A binder for the phage gp6-like head-tail connector protein from Listeria had to cover a largely helical surface where aromatic and aliphatic side chains lay alongside acidic ones. The chemical problem was to bury the greasy groups without crowding them or stranding a charge away from water.

Target sequence: MSVDIEKFKSHIHFEEGMDDSLLEFYLLQATSYVKNGTGEENEQLILLVASVFYQFRVSEKELESALNALTPFFVAEVYNAESDDE

Starting minibinder, 92 residues: SEKEVLVVFGAFGIVIKALIRAAEENEDDPEIKEEAEERATEAVRMLIDYIEENRNDPEVRRVVRRNRKSMIRFLEDLGISPEIIEEFKKVV

Modelled complex:
């Protein structure tokens, strides 16, 4: 089991009474994103990515929209490799 | 690994884009719009800090070198302030 919600809550110092409905969403999206990008469910990386989503309170709609597009930096790397003379 | 570095940079890019989109969707509510824009600026500053903190990591340097132009264009297209973009340029 790569990452669970209780480890994520501990990582971000989640307190009782805070809205936890988006925590599972952030963790799920971060897990899928990391797996797609690295081929692995790296626990520390998943926690880092999920905490970034949480820290900035990215809305569910906007996060899904941004994730459905190619990540800007992956696309940029492929593009730069084709055009970079150096 | 470079894949891990790319994942981190991508996560910041996703957040920055999502926050700017949220500001655009809330043009009618200045408080919400301004908060989203401020959070987007904070996300760019955190990315800057990450790059600076890891400047001596060869994998980070390689990813930065390969993606410098595209990252700058991404921030410009989103309307990130010129001051913040100049700070970003200093670390990439």
């Amino acid at each position: 089991m790569s990452v669970d919600i209780e480890k994520f809550k501990s990582h971000i110092h989640f307190e009782e009474g805070m809205d936890d409905s988006l925590l599972e969403f952030y963790l799920l999206q971060a897990t899928s994103y990391v797996k797609n990008g690295t081929g692995e469910e790296n626990e520390q990386l998943i926690l880092l990515v999920a905490s970034v989503f949480y820290q900035f309170r990215v809305s569910e709609k906007e996060l899904e929209s941004a994730l459905n597009a190619l990540t800007p930096f992956f696309v940029a790397e492929v593009y730069n490799a084709e055009s970079d003379d150096e | 690994s470079e894949k891990e570095v790319l994942v981190v940079f991508g996560a910041f890019g996703i957040v920055i884009k999502a926050l700017i989109r949220a500001a655009e969707e809330n043009e009618d509510d200045p408080e919400i719009k301004e908060e989203a824009e401020e959070r987007a600026t904070e996300a760019v500053r955190m990315l800057i800090d990450y790059i600076e903190e890891n400047r001596n990591d060869p994998e980070v340097r390689r990813v930065v070198r390969r993606n410098r132009k595209s990252m700058i264009r991404f921030l410009e297209d989103l309307g990130i302030s010129p001051e913040i973009i100049e700070e970003f340029k200093k670390v990439v």

All structures and binding effects described here were computed, not measured. The binder's helix 1 supplied most of the interface, supported by helices 2 and 3. Each design mutated the best binder so far, called the working design. Mutated residues always belong to the binder, and the partners they touch belong to the target.

## Design 1

E25D/N26D/S70K altered E25, near the like-charged target E62; N26, which had no stable partner; and S70, which grazed A76. The mutations were predicted to be tolerated, without gain, and were not kept. D25 remained near E62, so any repulsion probably persisted, while D26 and K70 made no lasting contact.

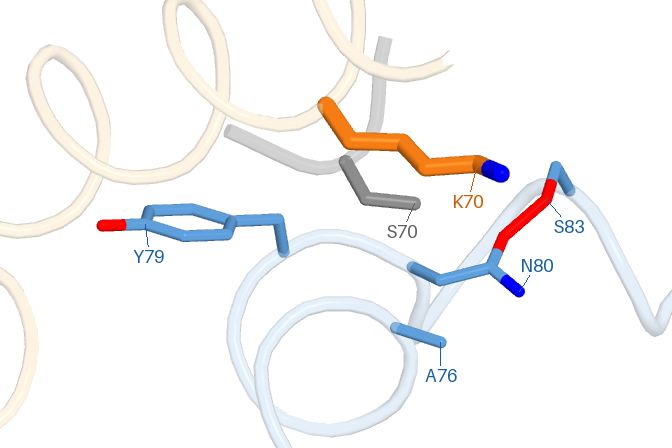
S70K near target A76 and N80, with the old side chain gray, the new one orange and target residues blue. Throughout, dashed lines are the polar contacts of just the one model drawn; some don't hold up in repeat predictions, and the text doesn't count them.

## Design 2

E4V/A22L/F74M replaced E4, which hydrogen-bonded to target N42 and lay against L45, along with A22 and binder F74, which brushed E62 and F73 respectively. The prediction was neutral, and the starting design stayed. V4 kept only L45, while L22 and M74 met their partners more fully, perhaps offsetting the lost hydrogen bond.

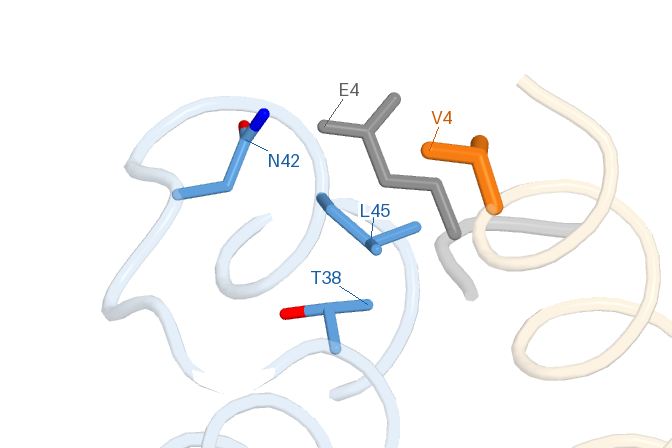
E4V beside target T38, N42 and L45.

## Design 3

E42D/S70K shortened E42, which rested on target F56, and again replaced S70 near A76. Predicted to be merely tolerated, the pair was dropped. D42 retained F56, and K70 now formed a salt bridge with E77, possibly too exposed to water to add much.

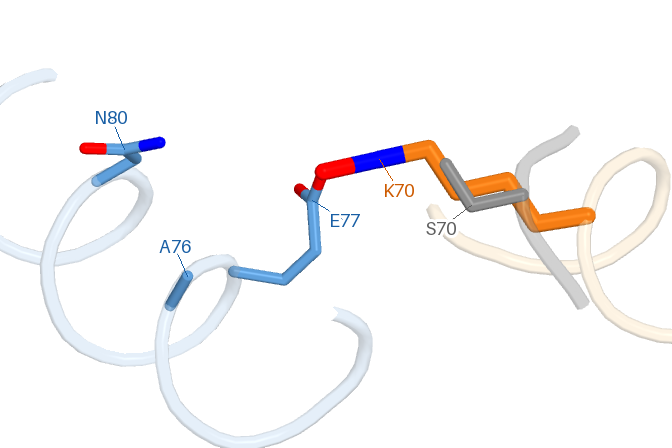
S70K with target A76, E77 and N80.

## Design 4

L6I/F9L/N67L changed L6, against target E77; F9, without a steady partner; and N67, against A76. Predicted binding was about the same, so nothing was retained. I6 moved to V78, L9 stayed out of contact and L67 only skimmed E77, suggesting that contacts were traded more than added.

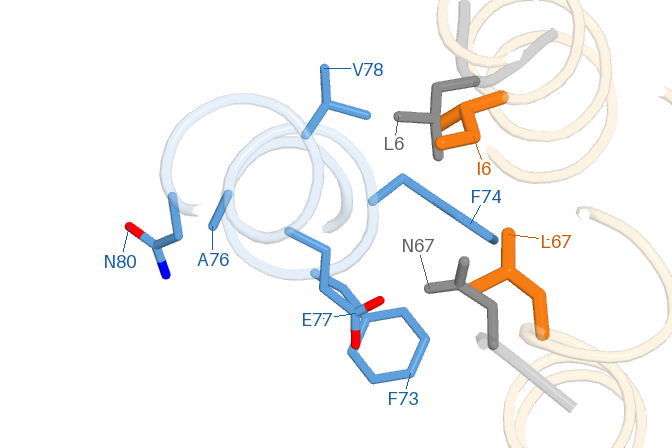
L6I and N67L near target A76, E77 and V78.

## Design 5

L6I/G13L/E42D revisited L6 and E42, on target E77 and F56, and gave a side chain to G13, which had no regular contact. The combination was predicted to be advantageous and became the working design.

I6 reached target F74 and V78, and L13 also covered F74, while D42 eased away from F56. Binder I14 gained target L70, and binder K17 gained A66 and L70. Burying the target's F74 ring plausibly helped. Only G13L had not appeared in a neutral design, but it was never tested alone.

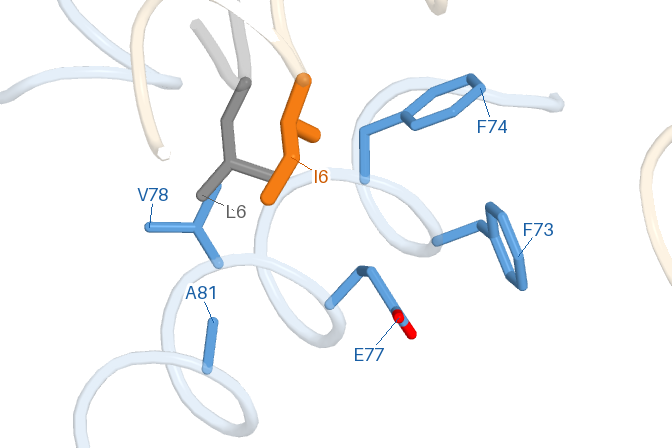
L6I among target F74, E77 and V78.

## Design 6

V15M/R39L/A43P altered V15, nestled among target V52, F53, F56 and V58; R39, hydrogen-bonded to the F56 backbone; and A43, against F56. The set was predicted to be damaging and was discarded. M15 and P43 kept their partners, but L39 lost the hydrogen bond. Proline, lacking a backbone NH, may also have strained helix 2.

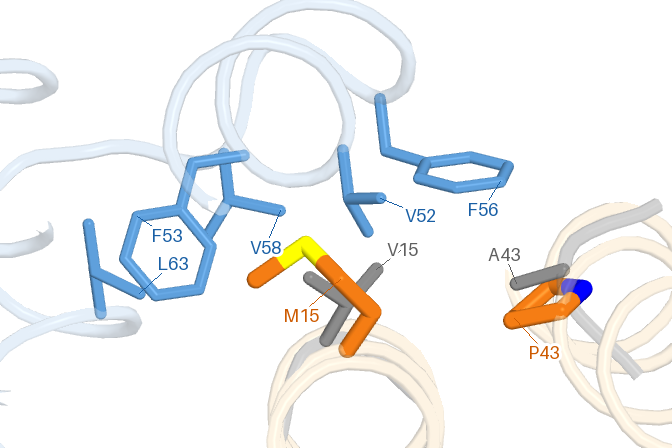
V15M and A43P with target V52, F53, F56 and V58.

## Design 7

V7F/L13M enlarged V7, which touched target Y33, G37 and L45, and replaced L13 on F74. Modelling rated the pair damaging. M13 retained F74 and F7 added T38 and V78, but binder I6 lost F74, V8 lost L48 and A11 lost its backbone hydrogen bond to Y33. The ring may have levered its neighbours away.

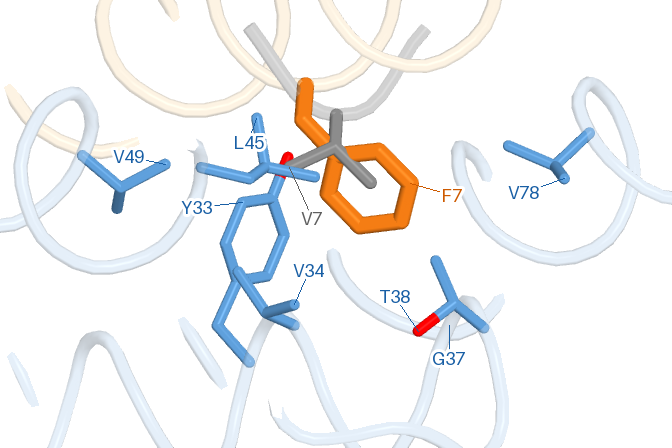
V7F amid target Y33, G37, T38, L45 and V78.

## Design 8

I6H/G10L replaced I6, on target F74 and V78, and G10, in glancing contact with Y33 and F74. The predicted damage was large. H6 shifted to E77 and L10 met F74, while binder K17 lost A66 and both A18 and L19 lost V58. Bulk at position 10 may have displaced helix 1, though histidine's polarity could also have contributed.

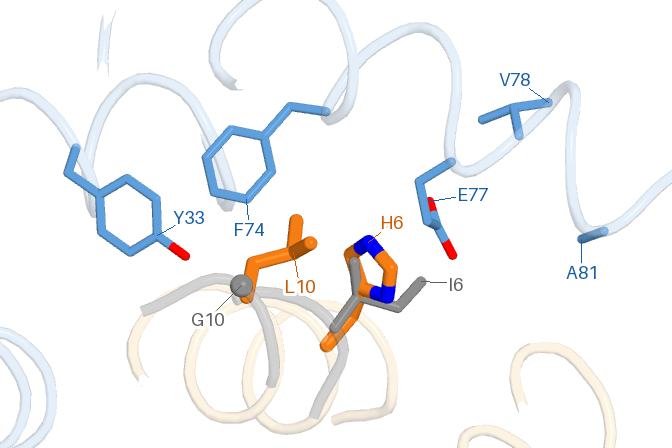
I6H and G10L near target Y33, F74, E77 and V78.

## Design 9

E2Y/L13Y/E25A changed E2, which grazed target A81; L13, on F74; and E25, salt-bridged to K61 but near E62. These mutations were predicted to be damaging. Y2 settled on A81, A25 lost both charged neighbours, and Y13 left F74 for L70 as binder K17 lost A66 and L70. Uncovering target F74 was one plausible cost.

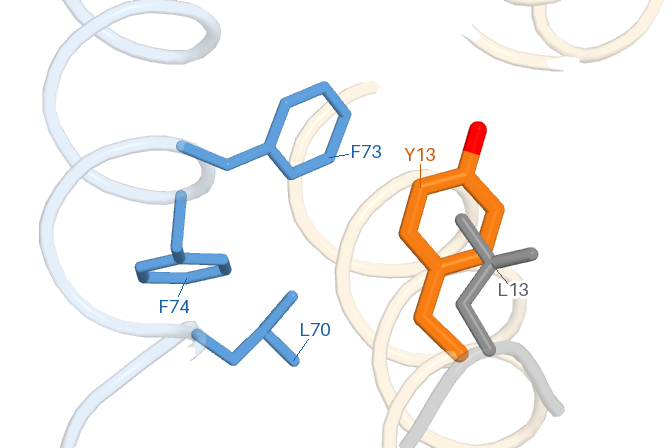
L13Y with target L70, F73 and F74.

## Design 10

F12H/L13Q/R66I replaced F12 and L13, on target V52 and F74, and R66, which touched A81 and paired with D84. The result was predicted to be severely damaging, and the binder could not be placed reliably. Making two hydrophobic contacts polar while removing a salt bridge probably undermined the interface.

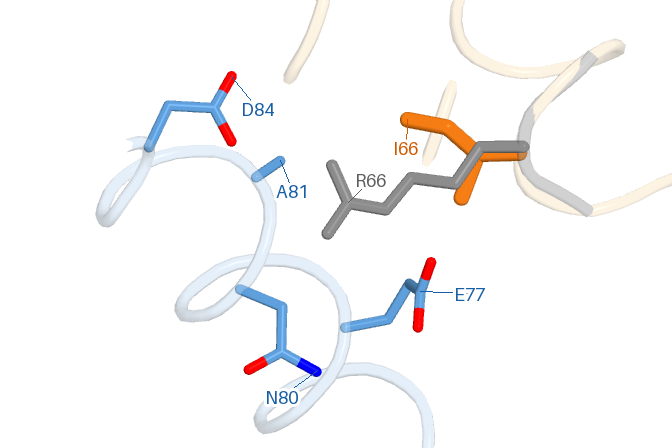
R66I laid onto the earlier design's pose, near target A81 and D84.

## Design 11

K3M/V15Y/K17M mutated K3, on target T38; V15, in its hydrophobic pocket; and K17, across A66 and L70. Heavy damage was predicted, with no trustworthy binding arrangement. Tyrosine may have overfilled the pocket, although its effect could not be separated from losing the lysines.

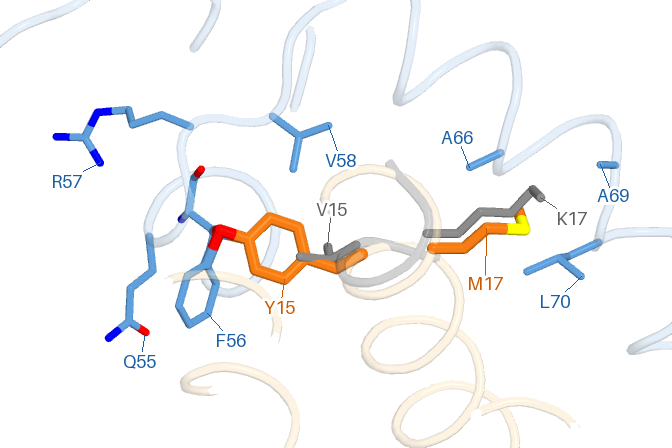
V15Y and K17M with target F56, V58, A66 and L70.

## Design 12

E2D/L19Y shortened E2, at the edge of target A81, and enlarged L19, on F56 and V58. The pair was computed to be damaging. D2 had no stable partner, and Y19 hydrogen-bonded to the F56 backbone but lost V58. Binder A18 also lost V58, and K17 lost L70. The new bond apparently did not repay the lost packing.

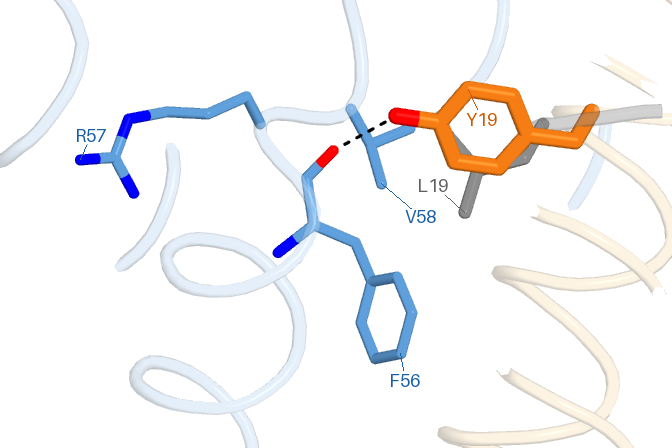
L19Y beside target F56, R57 and V58.

## Design 13

L19S/E25Y/M46Y changed L19, on target F56 and V58; E25, near K61 and E62; and M46, on Q55 and F56. The predicted effect was damaging. Y46 added a hydrogen bond to Q55, but S19 and Y25 fell out of contact. Serine was probably too small and polar to replace leucine.

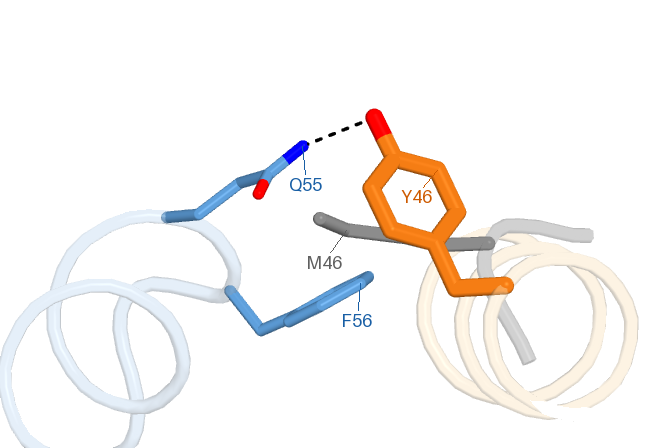
M46Y against target Q55 and F56.

## Design 14

E4V/N67L replaced E4, which hydrogen-bonded to target N42 and touched L45, and N67, which now just reached E77. The pair was predicted to be strongly advantageous and joined the working design.

V4 kept L45, L67 lay against F73 and E77, and binder K3 gained a hydrogen bond to the T38 backbone, although E2 approached the like-charged D85. Both mutations had appeared separately in neutral designs. Their benefit here may have depended on each other or on the packing established in design 5.

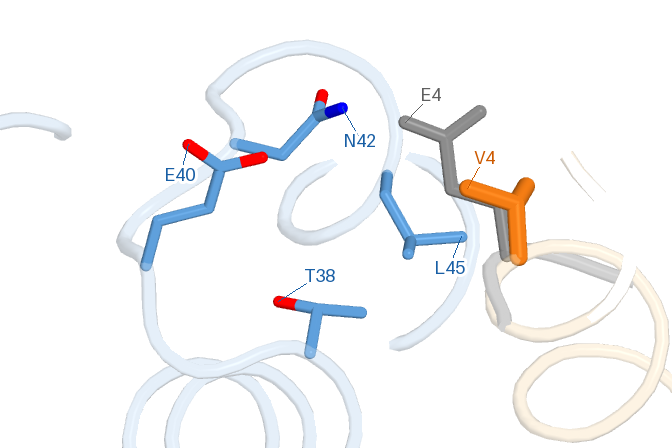
E4V near target T38, E40, N42 and L45.

## Design 15

I14D/V15T/A43I altered I14, surrounded by target Y33, A66, L67 and L70; V15, in its pocket; and A43, on F56. This was predicted to be highly damaging, and no dependable complex emerged. Burying aspartate's charge was a likely penalty, perhaps compounded by threonine's hydroxyl and isoleucine's bulk.

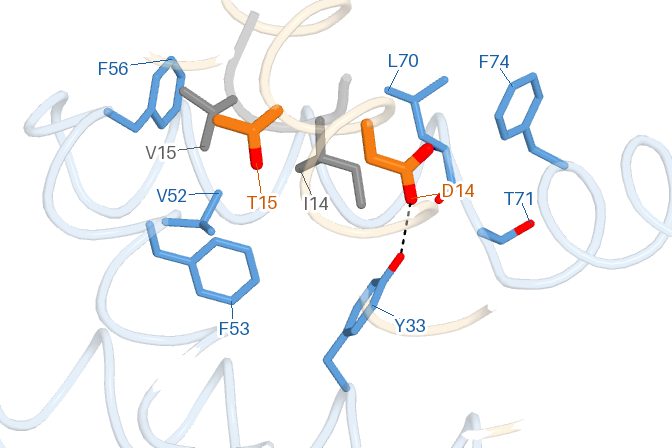
I14D and V15T among target Y33, V52, F53, F56 and L70.

## Design 16

I6M/G10Q/F74L changed I6, on target F74, E77 and V78; G10, lightly touching Y33 and F74; and the binder's own F74, on L70. Computation indicated severe damage. Q10 contacted both rings and hydrogen-bonded to Y33, but M6 kept only V78, L74 scarcely reached L70, and binder K3 lost its hydrogen bond. As in design 8, filling position 10 may have disturbed nearby packing.

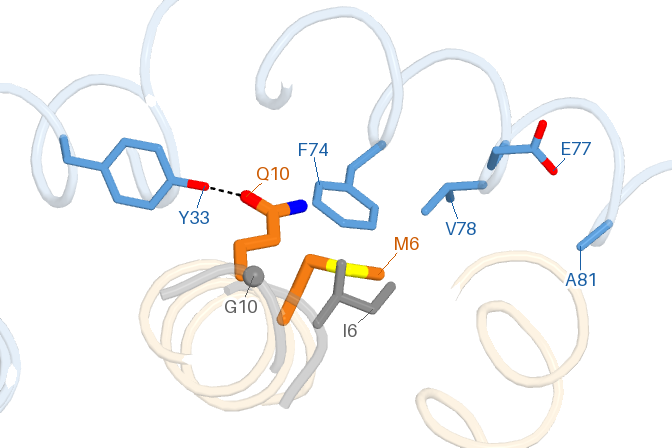
I6M and G10Q with target Y33, F74, E77 and V78.

## Design 17

V15I/D42Y/M46S replaced V15, among target V52, F53, F56 and V58; D42, which brushed F56; and M46, on Q55 and F56. The mutations were predicted to be damaging. Y42 leaned on F56, but I15 lost V52, and S46 lost Q55 and most contact with F56. The added ring seemingly could not compensate.

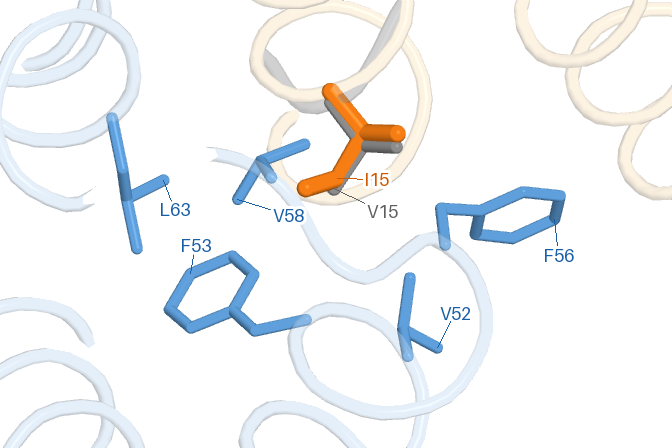
V15I with target V52, F53, F56 and V58.

## What the predictions favored

Design 14 was the best overall, carrying E4V/L6I/G13L/E42D/N67L. Its predicted binding was far better than that of the starting design, and its interface was modelled with confidence.

Final sequence: SEKVVIVVFGAFLIVIKALIRAAEENEDDPEIKEEAEERATDAVRMLIDYIEENRNDPEVRRVVRRLRKSMIRFLEDLGISPEIIEEFKKVV

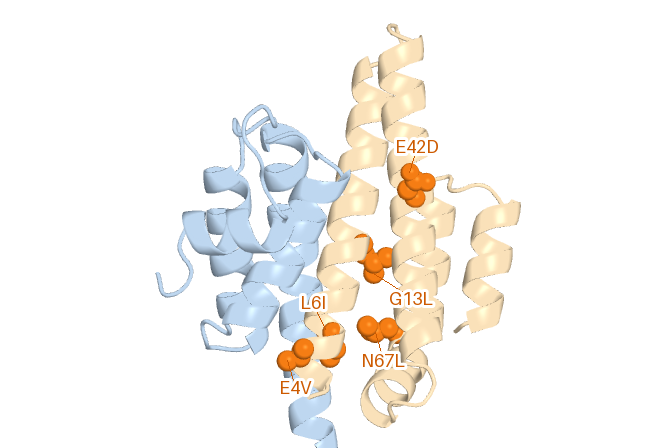
The final complex, with the target pale blue, the binder pale orange and side chains that differ from the start as orange spheres.

The predictions favored a closely fitted hydrophobic face on helix 1. Binder V4 and V7 covered target L45, I6 and L13 shared target F74, and F12 met target V52. Binder I14 sat between target Y33 and L70, while V15 and L19 covered target F56 and V58. From the other helices, binder A43 and M46 supported target F56, L67 reached target F73, and R66 supplied a positive charge for target D84.

They disfavored polar replacements at positions 12 to 15, extra bulk at 7, 10 and 15, tyrosine at 13 or 19, and serine at 19 or 46. Because mutations came in groups, these preferences remain inferences. Overall, the predictions favored medium-sized aliphatic side chains against the target's aromatic rings, with glycine left at position 10, over new hydrogen bonds gained at the expense of that packing.